# Nanobody design against a Paenibacillus SAV0927 family protein

Target, a SAV0927 family protein from Paenibacillus (possibly one domain of it): MYEHLYEVTEQANVSFIGWAAEQGRYDFALIYSNHFIGKTLVVCMQTGRSTLLSEEDLTPEQVRVSFQLEDMTSAKEAVQILSTRIPALQVRDQY

Starting nanobody, numbered sequentially along the chain: QVQLQESGGGLVQAGGSLRLSCAASGNSYLTGYMGWYRQAPGKEREFVAAINRAGYIEYADSVKGRFTISRDNAKNTVYLQMNSLKPEDTAVYYCASGGPEYWGQGTQVTVSS

In silico complex, binder last:
Amino acid sequence: MYEHLYEVTEQANVSFIGWAAEQGRYDFALIYSNHFIGKTLVVCMQTGRSTLLSEEDLTPEQVRVSFQLEDMTSAKEAVQILSTRIPALQVRDQY
Amino acid sequence: QVQLQESGGGLVQAGGSLRLSCAASGNSYLTGYMGWYRQAPGKEREFVAAINRAGYIEYADSVKGRFTISRDNAKNTVYLQMNSLKPEDTAVYYCASGGPEYWGQGTQVTVSS
Repeated sequence: MYEHLYEVTEQANVSFIGWAAEQGRYDFALIYSNHFIGKTLVVCMQTGRSTLLSEEDLTPEQVRVSFQLEDMTSAKEAVQILSTRIPALQVRDQY
Repeated sequence: QVQLQESGGGLVQAGGSLRLSCAASGNSYLTGYMGWYRQAPGKEREFVAAINRAGYIEYADSVKGRFTISRDNAKNTVYLQMNSLKPEDTAVYYCASGGPEYWGQGTQVTVSS
């Protein structure tokens, strides 16, 4: 037996971005949801990894580990791509 | 849209220092990755340094150890501290954001020997 803790439904914007790296391609899905305070859910389709990211998380070391990217070059590219697509703040806390 | 306002350029003797500033306003996505490029007369614009909001920094090899980029996220402002300046550093320095889709008007840096 388990207890139902919550259920929330929303309509959310999703962006898909693909980019070519030396050893192949990466595809990221970015889910912009009000359910995640101050974070964006990002999915790497090639590695099957996902994580919640805010602007403070966008370093090559953290991105490489979070998505299990093959090398630091790919991680640096991902940081550049994500840095203009993950907002500094979700608007929820500013009004 | 984003607006970028550079300041801090000028004339300085070789070996001297200058600090450039770039204040940004507008779309917060576009200011997540900001940097500096420079263009000397008759040359192509070249990358100098860039920084994101997490503090990840890249430098061109020609300026490593002499230039330091930083940012104040609360003021949405990026700084370029330029030390040990050489005549080869003479250029118009441009602030850029959004992979460099948006540019400021530039500030002149002139290094005399």

All structures and outcomes here are computed predictions, not measurements.

## CDR1 and its neighbouring loops

Trial 1 makes Y33F and N52K in the starting nanobody, the first template. Tyr33 in CDR1 rests against target Gln80 and Ser83, while Asn52 in CDR2 hydrogen-bonds to target Ser83 and the Leu58 backbone. The predicted interaction loses much of its strength against the template. The variant has no reliable placement, and either the missing hydroxyl or the loss of asparagine's hydrogen bonds could be responsible.

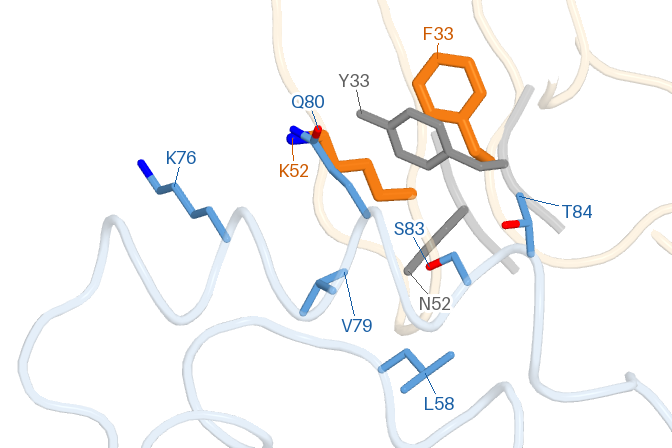
Y33F and N52K overlaid on the template pose near target Leu58, Gln80 and Ser83, with old side chains gray, new ones orange and target residues blue. Only one of the repeated predictions is pictured each time, with dashes for its possible hydrogen bonds; the discussion ignores those that don't recur across predictions.

Trial 2 pairs Y29N in CDR1 with G99E in CDR3. Tyr29 lies against target Thr84, Arg85 and Pro87, and Gly99 has no steady contact. Per the model, the pair probably boosts affinity, and the variant becomes the template. Asn29 keeps only the Pro87 contact, while Glu99 forms a salt bridge with Arg85. That charge pair plausibly helps, though neither edit is tested alone.

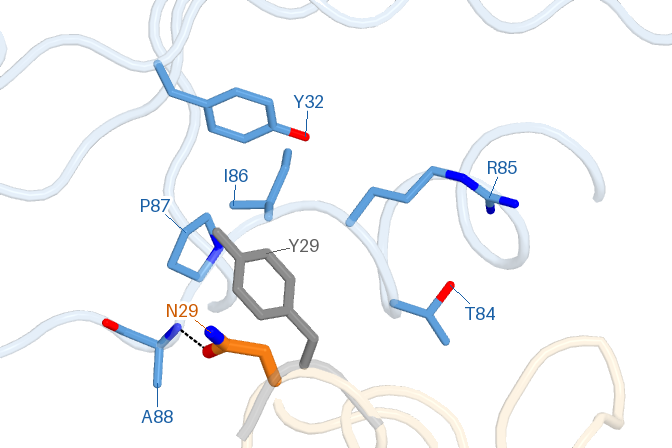
Y29N beside target Thr84, Arg85, Pro87 and Ala88.

Trial 3 makes A54H in CDR2, where alanine sits against target Glu56 and Leu58. The edit pushes predicted binding sharply downward. No dependable pose emerges, suggesting that an imidazole ring cannot fit where the methyl group does.

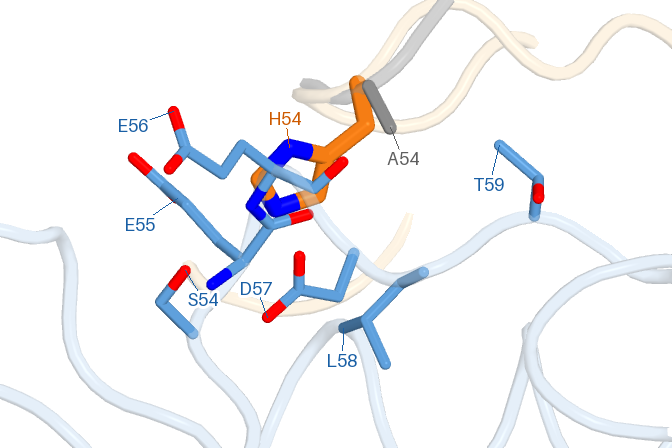
A54H overlaid on the template pose near target Glu56 and Leu58.

Trial 4 combines I57R in CDR2 with G98H in CDR3. Ile57 has no steady contact, and Gly98 only grazes target Gln80 and Thr84. The variant is predicted to perform better than the template, and both edits carry forward. Arg57 finds no steady partner, but His98 leans on Gln80. Binder Glu99 also gains contact with target Ile81 and a backbone hydrogen bond to Thr84. CDR3 may be better seated, although the credit cannot be divided between the edits.

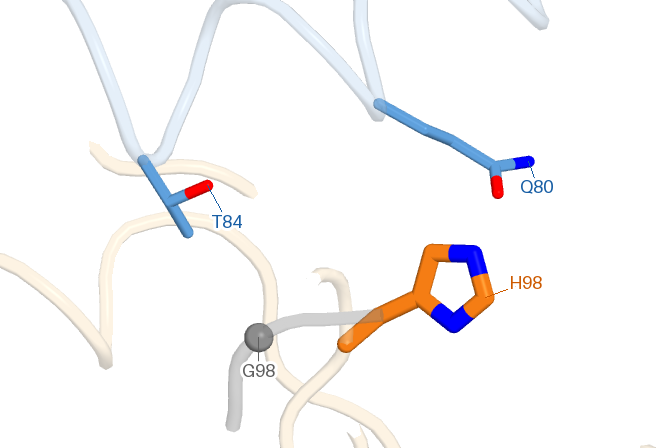
G98H beside target Gln80 and Thr84.

## The CDR1 and CDR2 packing surface

Trial 5 makes Y56Q in CDR2, where tyrosine lies against target Pro60. The modelled interaction is far weaker than the template's. The variant cannot be placed with confidence. Aromatic rings stack well on proline, and a flexible, polar glutamine probably cannot supply that flat surface.

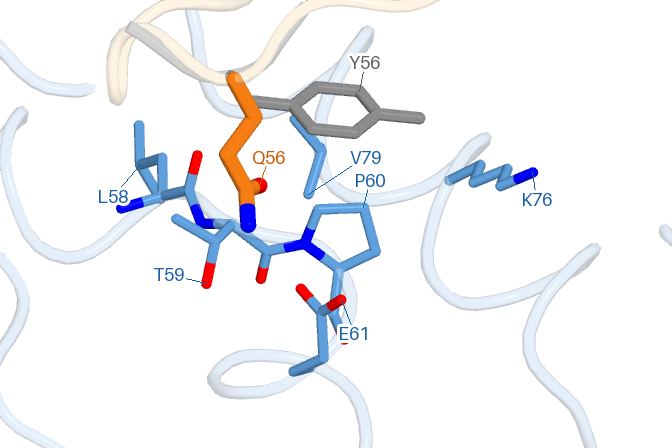
Y56Q overlaid on the template pose near target Pro60, Lys76 and Val79.

Trial 6 makes G32Y in CDR1, where glycine just brushes target Ser83 and Thr84. Per the model, this probably lowers affinity greatly. No convincing complex forms, perhaps because the loop runs too close to the target helix to admit a ring.

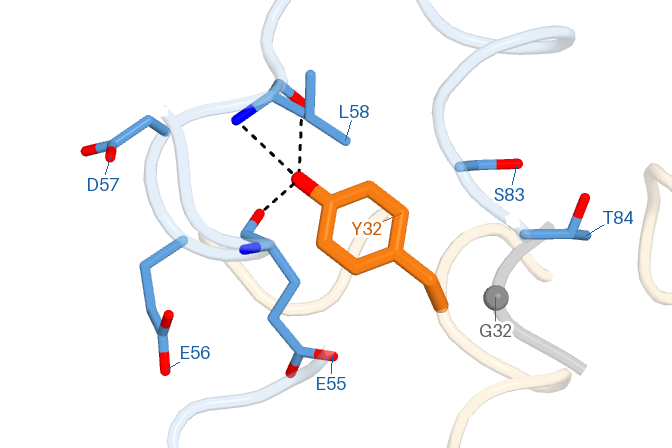
G32Y with target Glu55, Leu58, Ser83 and Thr84.

Trial 7 puts a smaller residue at the same lightly contacting glycine, with G32T. Computed binding moves steeply downward. The pose is again uncertain, so even a modest branched side chain may crowd the site, or the loop may need glycine's backbone freedom.

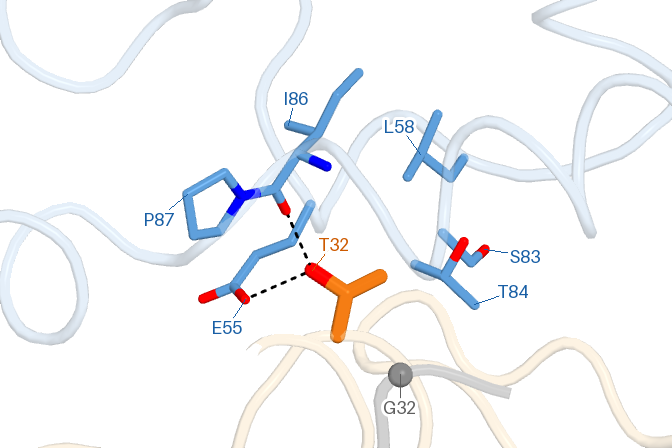
G32T with target Ser83, Thr84 and Ile86.

Trial 8 combines G32S with Y33H, changing both that glycine and the tyrosine resting on target Gln80 and Ser83. The variant performs far worse than the template in the prediction. It lacks a settled pose, which fits a need for glycine, but the smaller, more polar ring at binder position 33 could also contribute.

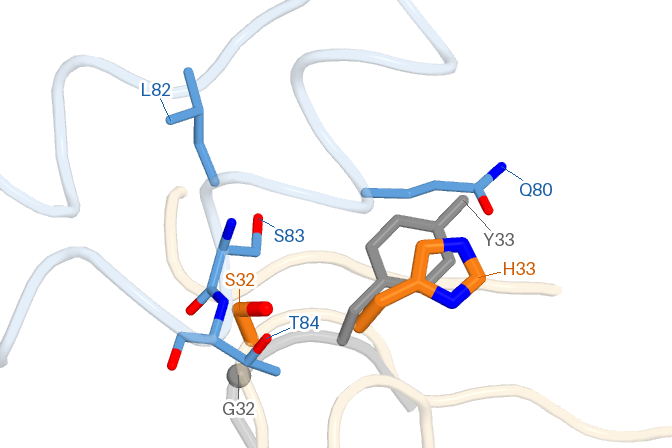
G32S and Y33H overlaid on the template pose near target Gln80, Ser83 and Thr84.

Trial 9 makes A54E, replacing an alanine that touches target Glu56 in this template. The predicted interaction loses a great deal of strength. No trustworthy contacts emerge. Repulsion from target Glu55, Glu56 and Asp57 is possible, but size would explain the histidine result as well.

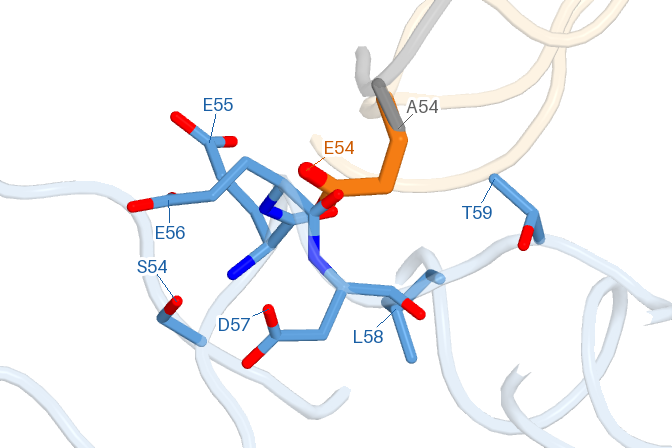
A54E overlaid on the template pose near target Glu55, Glu56 and Asp57.

## The charged contacts

Trial 10 pairs Y33W with R53A. Tyr33 contacts target Gln80 and Ser83, and Arg53 in CDR2 forms a salt bridge with target Glu55. According to the model, affinity probably falls a long way. The binder has no clear placement. Alanine cannot keep the charge pair and tryptophan may be too bulky, but the trial does not separate these effects.

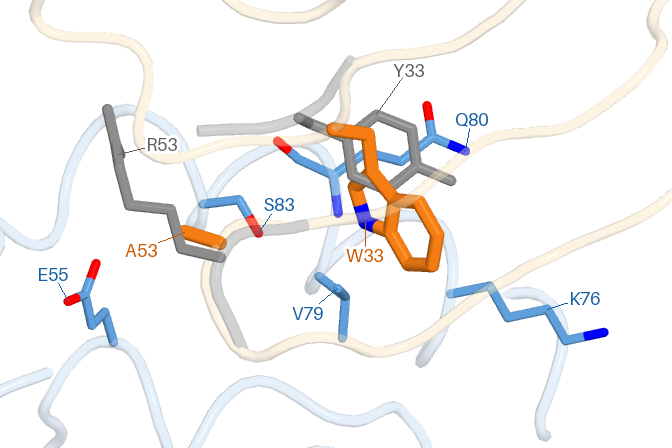
Y33W and R53A overlaid on the template pose near target Glu55, Gln80 and Ser83.

Trial 11 makes E99L. Binder Glu99 touches target Ile81, makes a backbone hydrogen bond to Thr84 and pairs with Arg85. The edit drives expected binding strongly downward. With no reliable pose, the likeliest reason is the lost salt bridge, which leucine's hydrocarbon cannot replace.

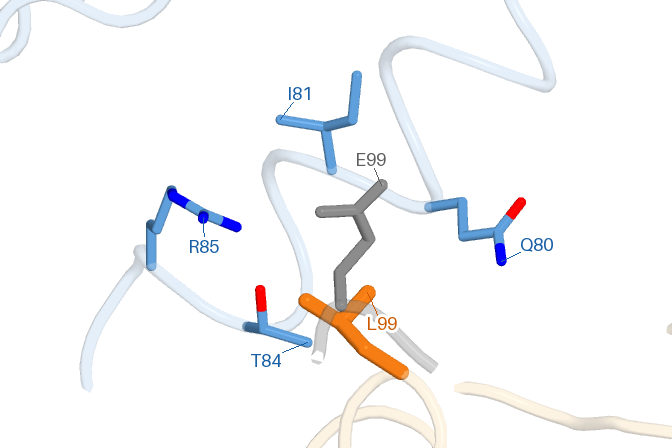
E99L with target Ile81, Thr84 and Arg85.

Trial 12 makes E58V in CDR2. Glu58, initially hydrogen-bonded to target Gln80, forms a salt bridge with target Lys76 in this template. The variant is predicted to fare much worse than the template. Its position on the target is unresolved, plausibly because valine has neither the reach nor the charge to engage the lysine.

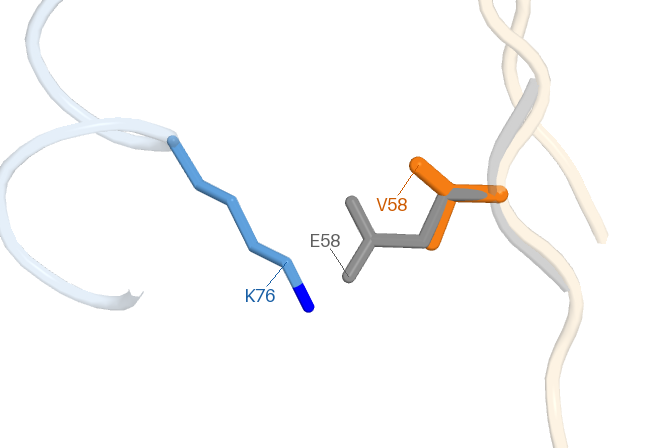
E58V overlaid on the template pose near target Lys76.

## CDR1 and the target loop around Pro87

Trial 13 makes S28I in CDR1, where serine has no steady contact. The modelled interaction gains strength, and this variant becomes the template. Ile28 only skims target Ala88, but binder Asn29 now hydrogen-bonds to the Ala88 backbone and binder Arg53 rests against the same residue. The benefit may therefore be indirect, through a shift in how the loops sit.

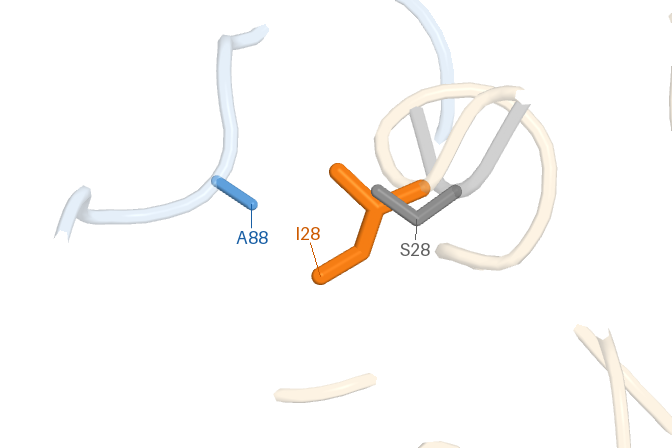
S28I beside target Ala88.

Trial 14 restores two starting residues with N29Y and E99G. Asn29 bonds to the target Ala88 backbone, while Glu99 engages target Gln80, Ile81, Thr84 and Arg85. Per the model, the pair probably lowers affinity severely. No firm pose remains. The direction agrees with trial 2, and losing the hydrogen bond, the salt bridge or both could explain it.

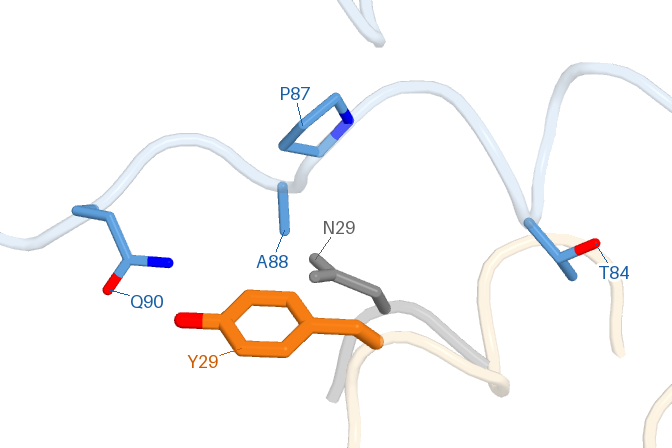
N29Y overlaid on the template pose near target Thr84, Pro87 and Ala88.

## CDR2 around target Leu58

Trial 15 makes A54L at the alanine contacting target Glu56 and Leu58. This sends predicted binding far downward. The variant has no credible placement. Aromatic, acidic and now aliphatic replacements all behave alike, which points to limited room.

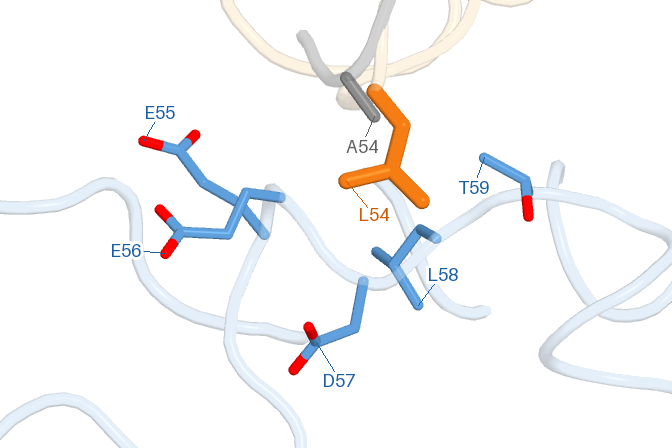
A54L overlaid on the template pose near target Glu56 and Leu58.

Trial 16 makes N52Y, replacing the amide that links target Ser83 and the Leu58 backbone. In the model, the variant performs far below the template. No clear binding mode appears, probably because tyrosine is too long to reproduce those close hydrogen bonds.

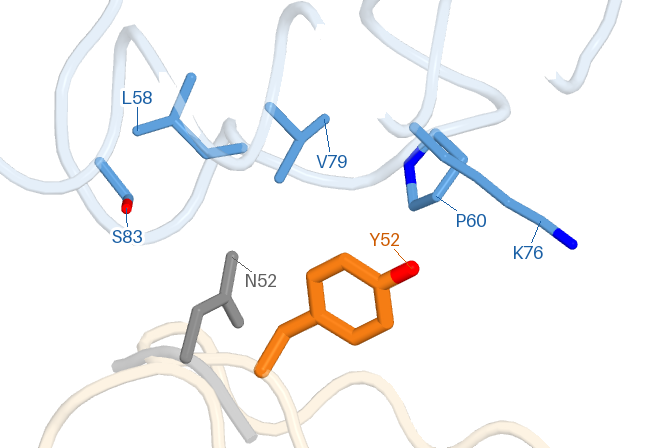
N52Y with target Leu58, Val79 and Ser83.

## CDR3 along the target helix

Trial 17 makes H98S, where histidine leans on target Gln80. The predicted interaction keeps about the same strength, and the template retains histidine. Ser98 hydrogen-bonds to Gln80, so a polar contact seems to compensate for the lost ring packing.

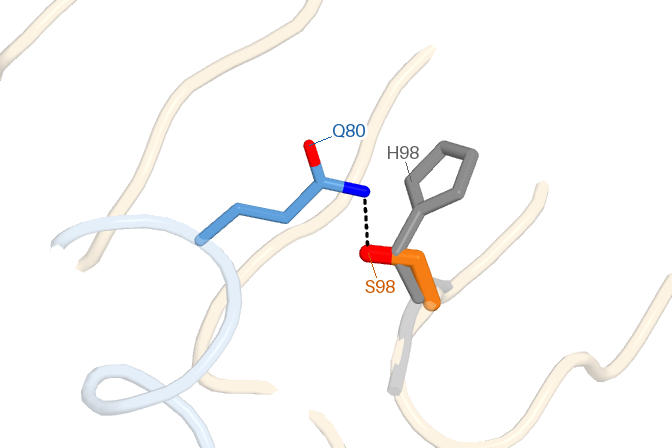
H98S beside target Gln80.

Trial 18 combines G32A with E99Q. Gly32 lightly touches target Ser83 and Thr84, and Glu99 lies along the same helix, paired with Arg85. The model indicates that affinity probably drops sharply. It gives no dependable pose. Both the added methyl group and the lost charge fit earlier setbacks, so neither can be singled out.

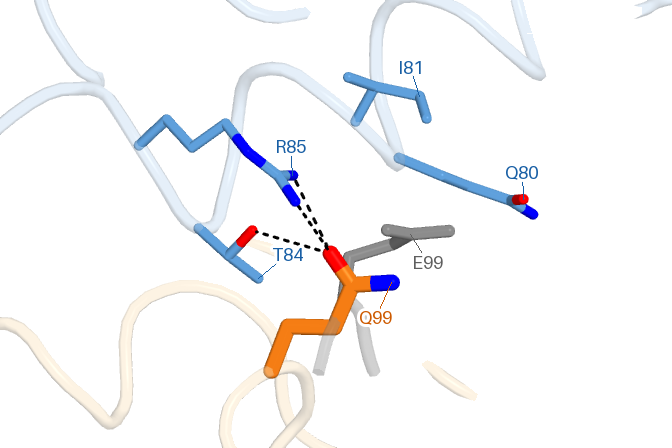
E99Q with target Gln80, Ile81, Thr84 and Arg85.

## The whole interface

The best design carries S28I, Y29N, I57R, G98H and G99E. It is predicted to bind far better than the starting nanobody, with a confidently modelled interface.

Final sequence: QVQLQESGGGLVQAGGSLRLSCAASGNINLTGYMGWYRQAPGKEREFVAAINRAGYREYADSVKGRFTISRDNAKNTVYLQMNSLKPEDTAVYYCASHEPEYWGQGTQVTVSS

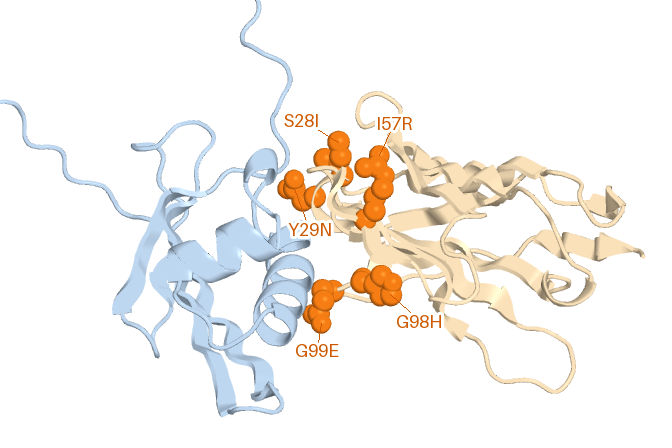
The final complex, with the target pale blue, the binder pale orange and side chains that differ from the start as orange spheres.

The predictions favor a binder that matches the target's charges: Arg53 opposite target Glu55, Glu58 opposite target Lys76 and Glu99 opposite target Arg85. Single edits support both glutamates, whereas Arg53 is changed only in a pair. They also favor short amides for hydrogen bonding, with Asn52 reaching target Leu58 and Ser83, and Asn29 reaching target Ala88. Aromatic packing comes from Tyr56 on target Pro60 and Tyr33 on target Gln80 and Ser83, though binder positions 29 and 33 are never tested alone.

Elsewhere on the binder, isoleucine is preferred to serine at 28, histidine and serine serve about equally at 98, and Arg57 has no established role. The changes the predictions disfavor are enlarging Gly32 or Ala54, putting a bulky residue at 52, removing the ring at 56, and replacing Glu58 or Glu99 with a hydrophobic side chain.